Changing a minibinder against a RelE/ParE family toxin

The binder covers a surface near the N-terminus of its target, a bacterial RelE/ParE family toxin from a type II toxin-antitoxin system. A strand and the helices that follow it form a hydrophobic patch there, with charged and polar side chains around the rim. All structures and binding effects described here are computed, and none has been measured in a laboratory.

Target sequence: MNHHILFTPQALEDLAQLDTPVAKRIIEKIQWLAEHLDQIQPETLTGAFANLYKLRVGHWRILYTIDAAQSQLTIHVIAHRRNVYKT

Starting binder, 67 residues: SEEEKRELFRKFERLFRIAKAVAEESGSDVPELIRRLIRTMEKIAERRGIDPEDFKRFIARLRRKYQ

The two are predicted to dock like this:
Amino acid sequence: MNHHILFTPQALEDLAQLDTPVAKRIIEKIQWLAEHLDQIQPETLTGAFANLYKLRVGHWRILYTIDAAQSQLTIHVIAHRRNVYKT
Amino acid sequence: SEEEKRELFRKFERLFRIAKAVAEESGSDVPELIRRLIRTMEKIAERRGIDPEDFKRFIARLRRKYQ
């Protein structure tokens, strides 16, 4: 079953600042993630951000959480790799 | 300000178009994605003090334009 995609206000504002080709690539990958989540092992973000996962799209990182009970994928932050924690 | 509102709505329209097109191409549930996107856009507009009636008219325009 596909997960439903939710963008937080922060994530949507992050996305709104990106050029159209970049925003398109990121949305395409998020849709792919939502469709294939049962079939992959998400990459966890280490340190103080337990249960937060990371998706890599070129130079961009998308931080998300999964609510399996509601089949929901929540996008929290979209940031350039140099602005994400290096752990 | 009126200029800040117009810029925000322009950015929202661009995202609406991109998200709709991507969801249609993937065979995803387009109405559900759009509904959730609009809900988040509404929260942002609210936090920025934008008149709810202006937002409502903006969304109605988008729906007519992109059927």
């Amino acid at each position: 079953m596909n997960h439903h995609i939710l963008f937080t206000p922060q994530a949507l504002e992050d996305l709104a600042q990106l050029d159209t080709p970049v925003a398109k690539r990121i949305i395409e990958k998020i849709q792919w993630l939502a469709e294939h989540l049962d079939q992959i092992q998400p990459e966890t973000l280490t340190g103080a951000f337990a249960n937060l996962y990371k998706l890599r799209v070129g130079h961009w990182r998308i931080l998300y959480t999964i609510d399996a009970a509601q089949s929901q994928l929540t996008i929290h932050v979209i940031a350039h790799r140099r602005n994400v924690y290096k752990t | 300000s009126e200029e800040e509102k117009r810029e925000l709505f322009r950015k929202f329209e661009r995202l609406f178009r991109i998200a709709k097109a991507v969801a249609e191409e993937s065979g995803s549930d387009v109405p559900e994605l759009i509904r959730r996107l609009i809900r988040t856009m509404e929260k942002i507009a609210e936090r920025r003090g934008i008149d709810p009636e202006d937002f409502k008219r903006f969304i109605a325009r988008l729906r007519r334009k992109y059927q």

On the target, the patch includes Ile5, Phe7, Pro9, Leu12, Leu15, Ala16 and Ile27, and the rim includes Glu13, Lys24, Glu28, Gln31 and Glu35. The binder lays its first helix mainly against the target's helices, while its second runs along the strand toward the target's Pro9 and Glu13. Each mutant is made from, and compared with, the best design so far, called the parent sequence.

Mutant 1. Assuming the binder acquires A21E, the complex is predicted to be far more stable. Ala21, in the binder's first helix, has no steady contact, whereas the longer, negative glutamate forms a salt bridge with the target's Lys24. The binder's Glu25 now pairs with that lysine too, and its Glu32 gains a hydrogen bond to the target's His4. Complementing the lysine's charge probably explains much of the gain. A21E enters the parent sequence.

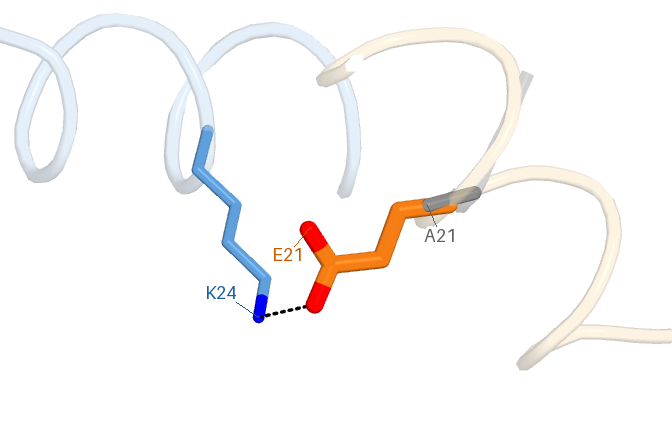
A21E beside the target's Lys24, with the old side chain in gray, the new one in orange and target residues in blue. Here and below, any dashes link polar atoms that lie close in one sampled model; a bond that most other predictions lack is treated as absent in the text.

Mutant 2. When L33K is introduced into the parent sequence, predicted binding declines sharply. Leu33, in the binder's second helix, packs against the target's Ile5, but lysine only grazes Ile5 and Gln31. Neighboring contacts shift, and the binder's Leu37 leaves the target's Phe7 for Leu12. A charged side chain seems poorly suited to this hydrophobic spot, and leucine stays.

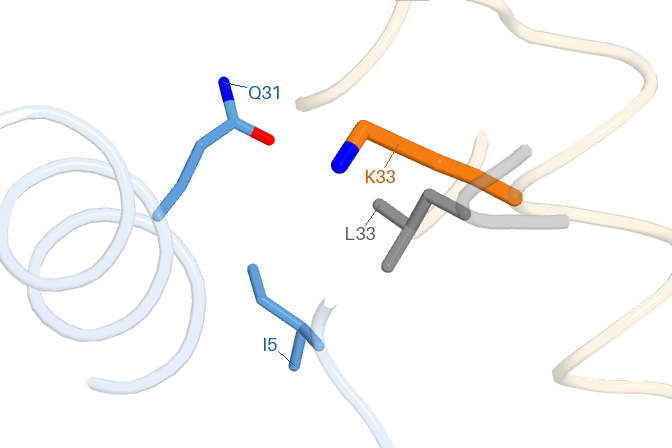
L33K with the target's Ile5 and Gln31.

Mutant 3. Together, K11R, E21G and T40S greatly weaken predicted binding, and no reliable bound arrangement emerges. In the parent sequence, Lys11 rests on the target's Ala16, Glu21 pairs with its Lys24, and Thr40 hydrogen-bonds to its Phe7 backbone while packing against Pro9 and Leu12. Glycine removes the charge and tends to loosen a helix, and serine lacks threonine's methyl group. Either could matter, but the effects cannot be separated. None is kept.

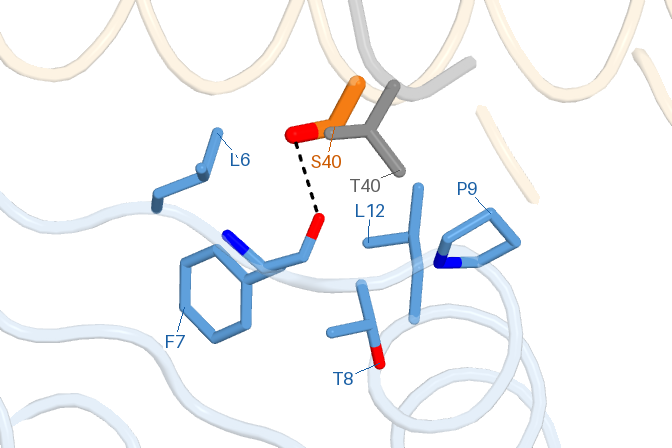
T40S with the target's Leu6, Phe7, Thr8, Pro9 and Leu12.

Mutant 4. With E25Y, predicted affinity is lower than that of the parent sequence. The binder's Glu25 lies close to the target's like-charged Glu28, but it also forms a salt bridge with Lys24. Tyrosine gives up both interactions and finds no steady partner. The attraction apparently outweighs the repulsion, so glutamate stays.

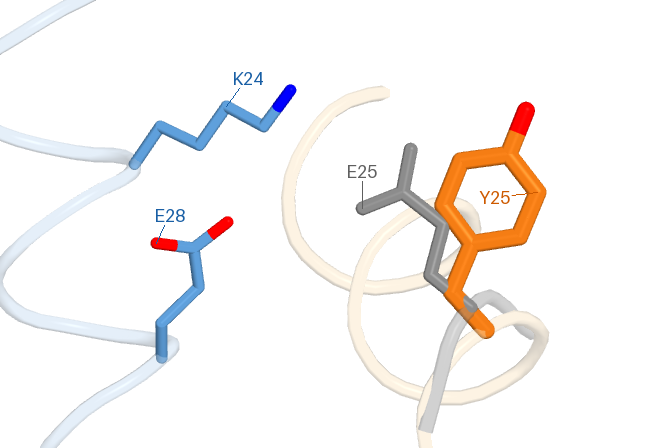
E25Y with the target's Lys24 and Glu28.

Mutant 5. With S26R, the binder's computed affinity for the target rises. Ser26, at the end of the first helix, only brushes the target's Gln31 and Glu35. Arginine is long enough to lie against Gln31 and Trp32 and form a salt bridge with Glu35. This may help in the present background, although other contacts shift too: the binder's Leu33 and Leu37 lose their packing on the target's Ile5 and Phe7. S26R is carried forward.

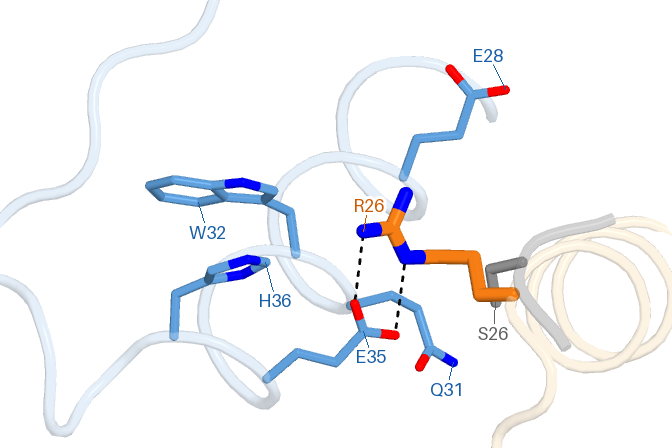
S26R with the target's Glu28, Gln31, Trp32, Glu35 and His36.

Mutant 6. As for L15F, A19G and E32M, predicted binding suffers badly, and the model cannot place the binder with confidence. The binder's Leu15 normally sits against the target's Leu12, Leu15 and Ala16, where a phenyl ring may be too bulky. Ala19 is at the edge of the target's Ile27, and glycine there could weaken the helix. Methionine replaces a glutamate resting on the target's His4. No single cause can be identified, and all are discarded.

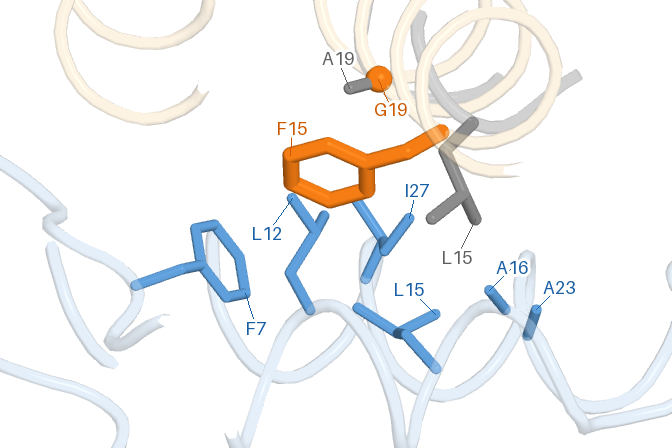
L15F and A19G with the target's Phe7, Leu12, Leu15, Ala16, Ala23 and Ile27.

Mutant 7. If the binder acquires E32G, L33F and R61Y, the modelled complex becomes more stable. Leu33 has only a marginal hold on the target in the parent sequence, whereas phenylalanine packs against the target's Ile5, Phe7 and Ile27. The binder's Leu37 returns to Phe7, and its Arg36 hydrogen-bonds to the Ile5 backbone. Gly32 gives up contact with the target's His4, and position 61, in the third helix, has no steady contact before or after. Better hydrophobic filling is a plausible explanation, but L33F is not tested alone. All three changes are carried forward.

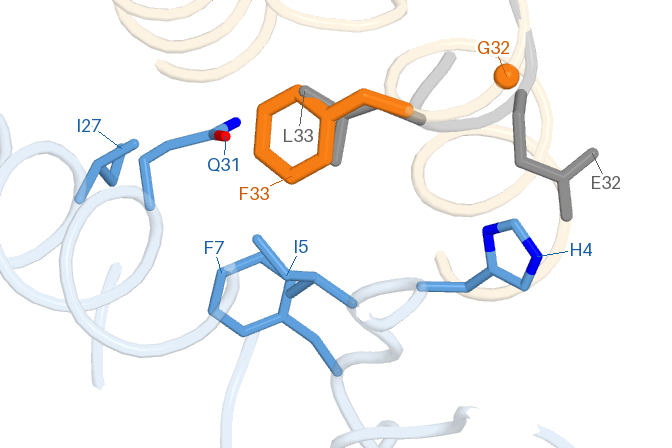
L33F and E32G with the target's His4, Ile5, Phe7, Ile27 and Gln31.

Mutant 8. When R47Y is introduced, predicted binding holds steady. Arg47, late in the binder's second helix, leans on the target's Pro9, and tyrosine makes no lasting contact. That peripheral packing seems to contribute little. The parent sequence is unchanged.

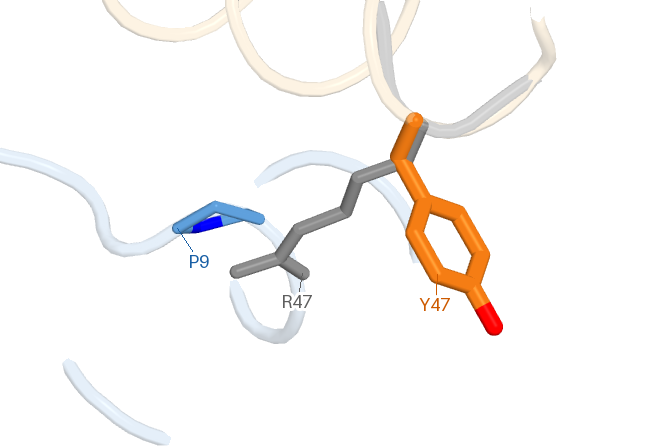
R47Y with the target's Pro9.

Mutant 9. I44V leaves computed binding essentially unchanged. Valine, one carbon smaller than isoleucine, keeps contact with the target's Pro9 and Glu13 but no longer reaches Leu12. The binder's Leu37 also loses Leu12, while its Phe12 and Met41 now touch it, which may compensate. Ile44 stays.

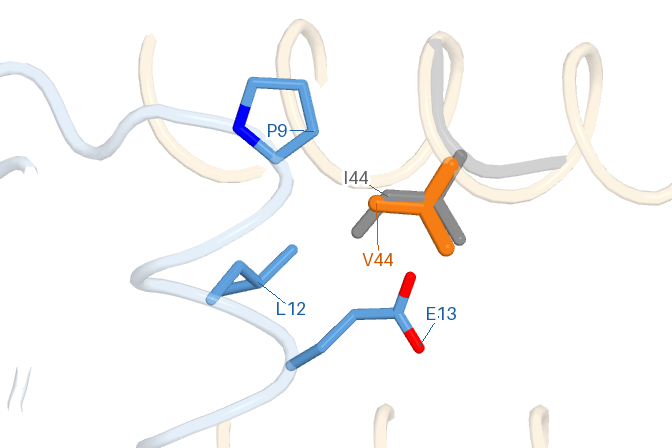
I44V with the target's Pro9, Leu12 and Glu13.

Mutant 10. With R26S, the predicted affinity of the parent sequence is retained. Restoring serine removes the packing on the target's Gln31 and Trp32 and the salt bridge with Glu35, leaving only glancing contact. The contacts do not explain why arginine helps in mutant 5 yet is dispensable here. Its value may depend on the background, which now includes Phe33. Arg26 stays.

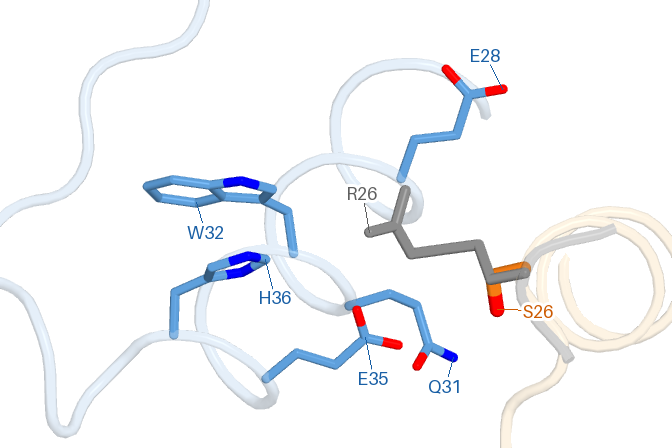
R26S with the target's Glu28, Gln31, Trp32, Glu35 and His36.

Mutant 11. With R48Q, expected affinity stays about where it was. The binder's Arg48 forms a salt bridge with the target's Glu13, and neutral glutamine has no steady partner. The binder's Ile18 also slips off the target's Ile27. Salt bridges at an interface's edge often add little because water competes for both charges, which may apply here. The change is not kept.

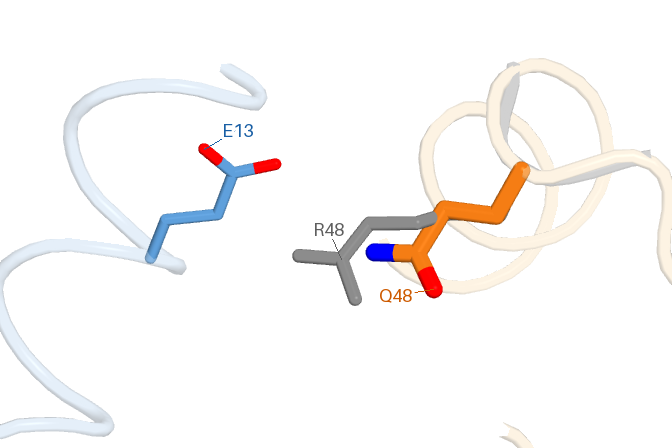
R48Q with the target's Glu13.

Mutant 12. In the case of L15Q, E25S and R26Q, predicted binding suffers severely, with no dependable model of the complex. Glutamine at binder position 15 puts a polar amide where leucine meets hydrophobic target residues. The other changes remove the charges that pair with the target's Lys24 and Glu35. Mutants 4 and 10 suggest that Glu25 is missed more than Arg26, but the share due to L15Q is unknown. All are discarded.

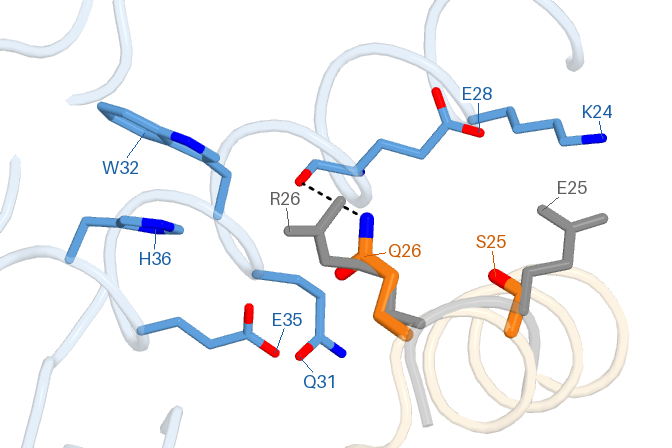
R26Q and E25S with the target's Lys24, Glu28, Gln31, Trp32, Glu35 and His36.

Mutant 13. Should the binder acquire L15A, E21L and F33M, the complex is expected to be far less stable, and no convincing placement is found. Alanine offers much less surface to the target's Leu12, Leu15 and Ala16. Leucine cannot form a salt bridge with its Lys24, and flexible methionine replaces the ring lying against its Ile5, Phe7 and Ile27. Any of these could contribute, and the parent sequence stands.

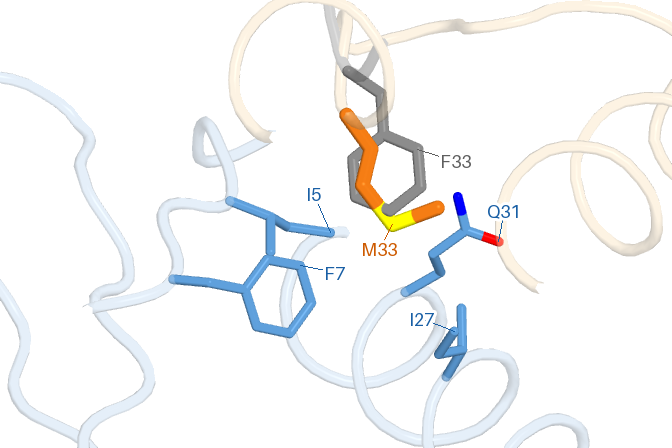
F33M with the target's Ile5, Phe7, Ile27 and Gln31.

Mutant 14. When I18L, R26M and I44V are introduced together, modelled binding holds about level. The binder's Leu18 keeps the target's Thr20 and Lys24 but loses Ile27. Met26 gives up the salt bridge with the target's Glu35 and lies along Glu28, Gln31 and Trp32, while Val44 behaves as in mutant 9. Preserving much of the packing seems sufficient here, but with no gain, none is adopted.

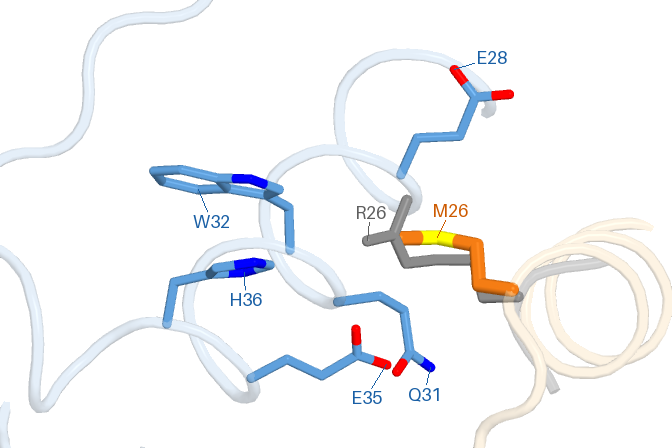
R26M with the target's Glu28, Gln31, Trp32, Glu35 and His36.

Mutant 15. R47P leaves predicted binding much as it was. The binder loses this position's contact with the target's Pro9, and its Phe33 loses contact with the target's Ile27. Proline usually disrupts a helix, but may be tolerated because it falls near the end of this one. Arg47 stays.

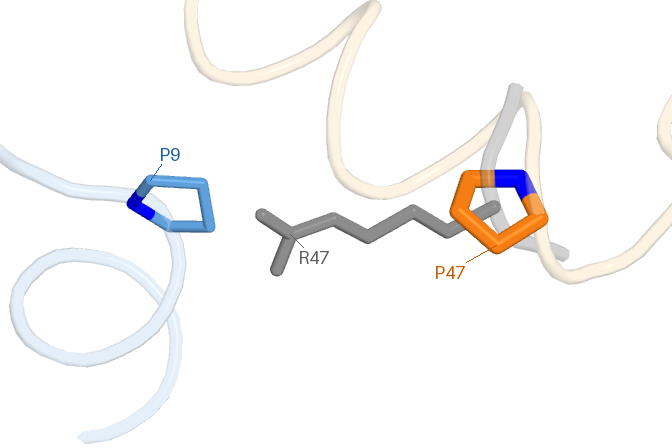
R47P with the target's Pro9.

Mutant 16. With I18F, E25L and R47Q, computed affinity drops far below that of the parent sequence, and the binder's position becomes uncertain. The binder's Ile18 fits among the target's Thr20, Lys24 and Ile27, where phenylalanine may be crowded, and Leu25 cannot pair with the lysine. Since position 47 tolerates tyrosine and proline, the first two changes are the likelier causes. None is kept.

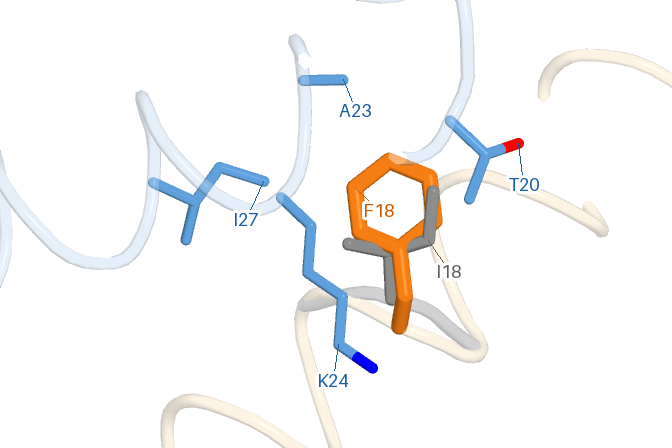
I18F with the target's Thr20, Ala23, Lys24 and Ile27.

Mutant 17. With R36K, predicted affinity stays roughly the same. Arg36, in the binder's second helix, packs against the target's His4 and Leu6 and hydrogen-bonds to its Ile5 backbone. Lysine keeps the positive charge but only the His4 contact, so arginine's further contacts appear dispensable. The parent sequence is unchanged.

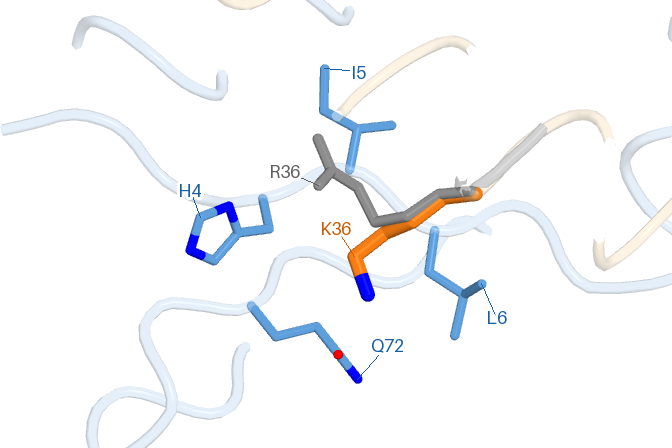
R36K with the target's His4, Ile5, Leu6 and Gln72.

Mutant 18. As for R14K, expected binding is essentially unaffected. Arg14, in the binder's first helix, hydrogen-bonds to the target's Thr20 and the backbone of its Ala16 and Leu18. Lysine retains only the bond to Leu18. A long, positive hydrogen-bond donor reaching this loop may be enough. Arg14 stays.

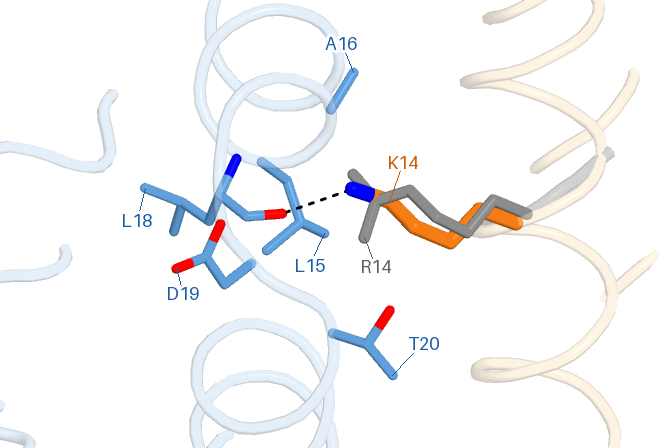
R14K with the target's Leu15, Ala16, Leu18, Asp19 and Thr20.

Mutant 19. Assuming the binder acquires L15F, R26F and R36W, the complex is predicted to be much less stable, with no trustworthy bound arrangement. Bulky rings replace the leucine on the target's hydrophobic patch and the arginines that reach its Glu35 and its strand. L15F also appears in mutant 6, which makes crowding at that position a reasonable suspicion, though the other rings could contribute. All are discarded.

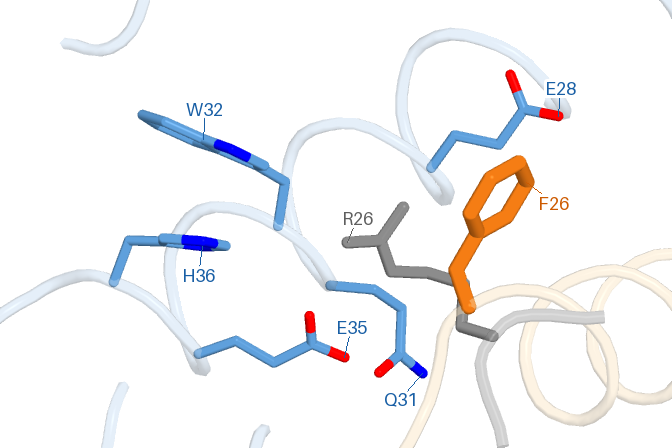
R26F, laid onto the parent sequence's pose, with the target's Glu28, Gln31, Trp32, Glu35 and His36.

The best design overall is mutant 7, which carries A21E, S26R, E32G, L33F and R61Y. It has a confidently modelled interface and is predicted to bind far better than the starting binder.

Final sequence: SEEEKRELFRKFERLFRIAKEVAEERGSDVPGFIRRLIRTMEKIAERRGIDPEDFKRFIAYLRRKYQ

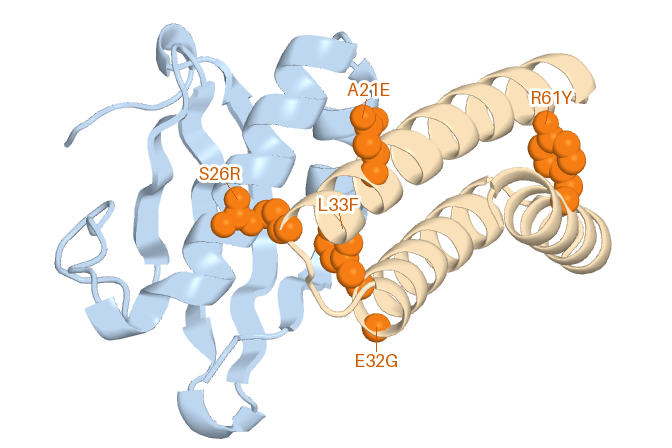
The whole final complex, with the target in pale blue, the binder in pale orange and the side chains that differ from the start as orange spheres.

Against this target, the predictions favor a well-fitted hydrophobic center with negative charge beside the target's Lys24. The clearest evidence from single changes supports glutamate at binder positions 21 and 25, and a nonpolar side chain at 33. The best design has phenylalanine there, spanning the target's Ile5, Phe7 and Ile27. The binder's Leu15, Ile18, Val22, Leu37, Thr40 and Ile44 complete the packing, with leucine tolerated at 18 and valine at 44. Keeping Leu15 is prudent, since every mutant that replaces it fares far worse in the predictions, although always alongside other changes.

The rim allows more freedom. Arginine at binder position 26 helps in one background but is replaceable in another, lysine serves at 14 and 36, and the contacts at 47 and 48 appear optional. The predictions argue against putting lysine at 33 or giving up the charge pairing with the target's Lys24. More tentatively, they discourage bulky rings at 15 and 18, a small or polar residue at 15, and glycine within the first helix.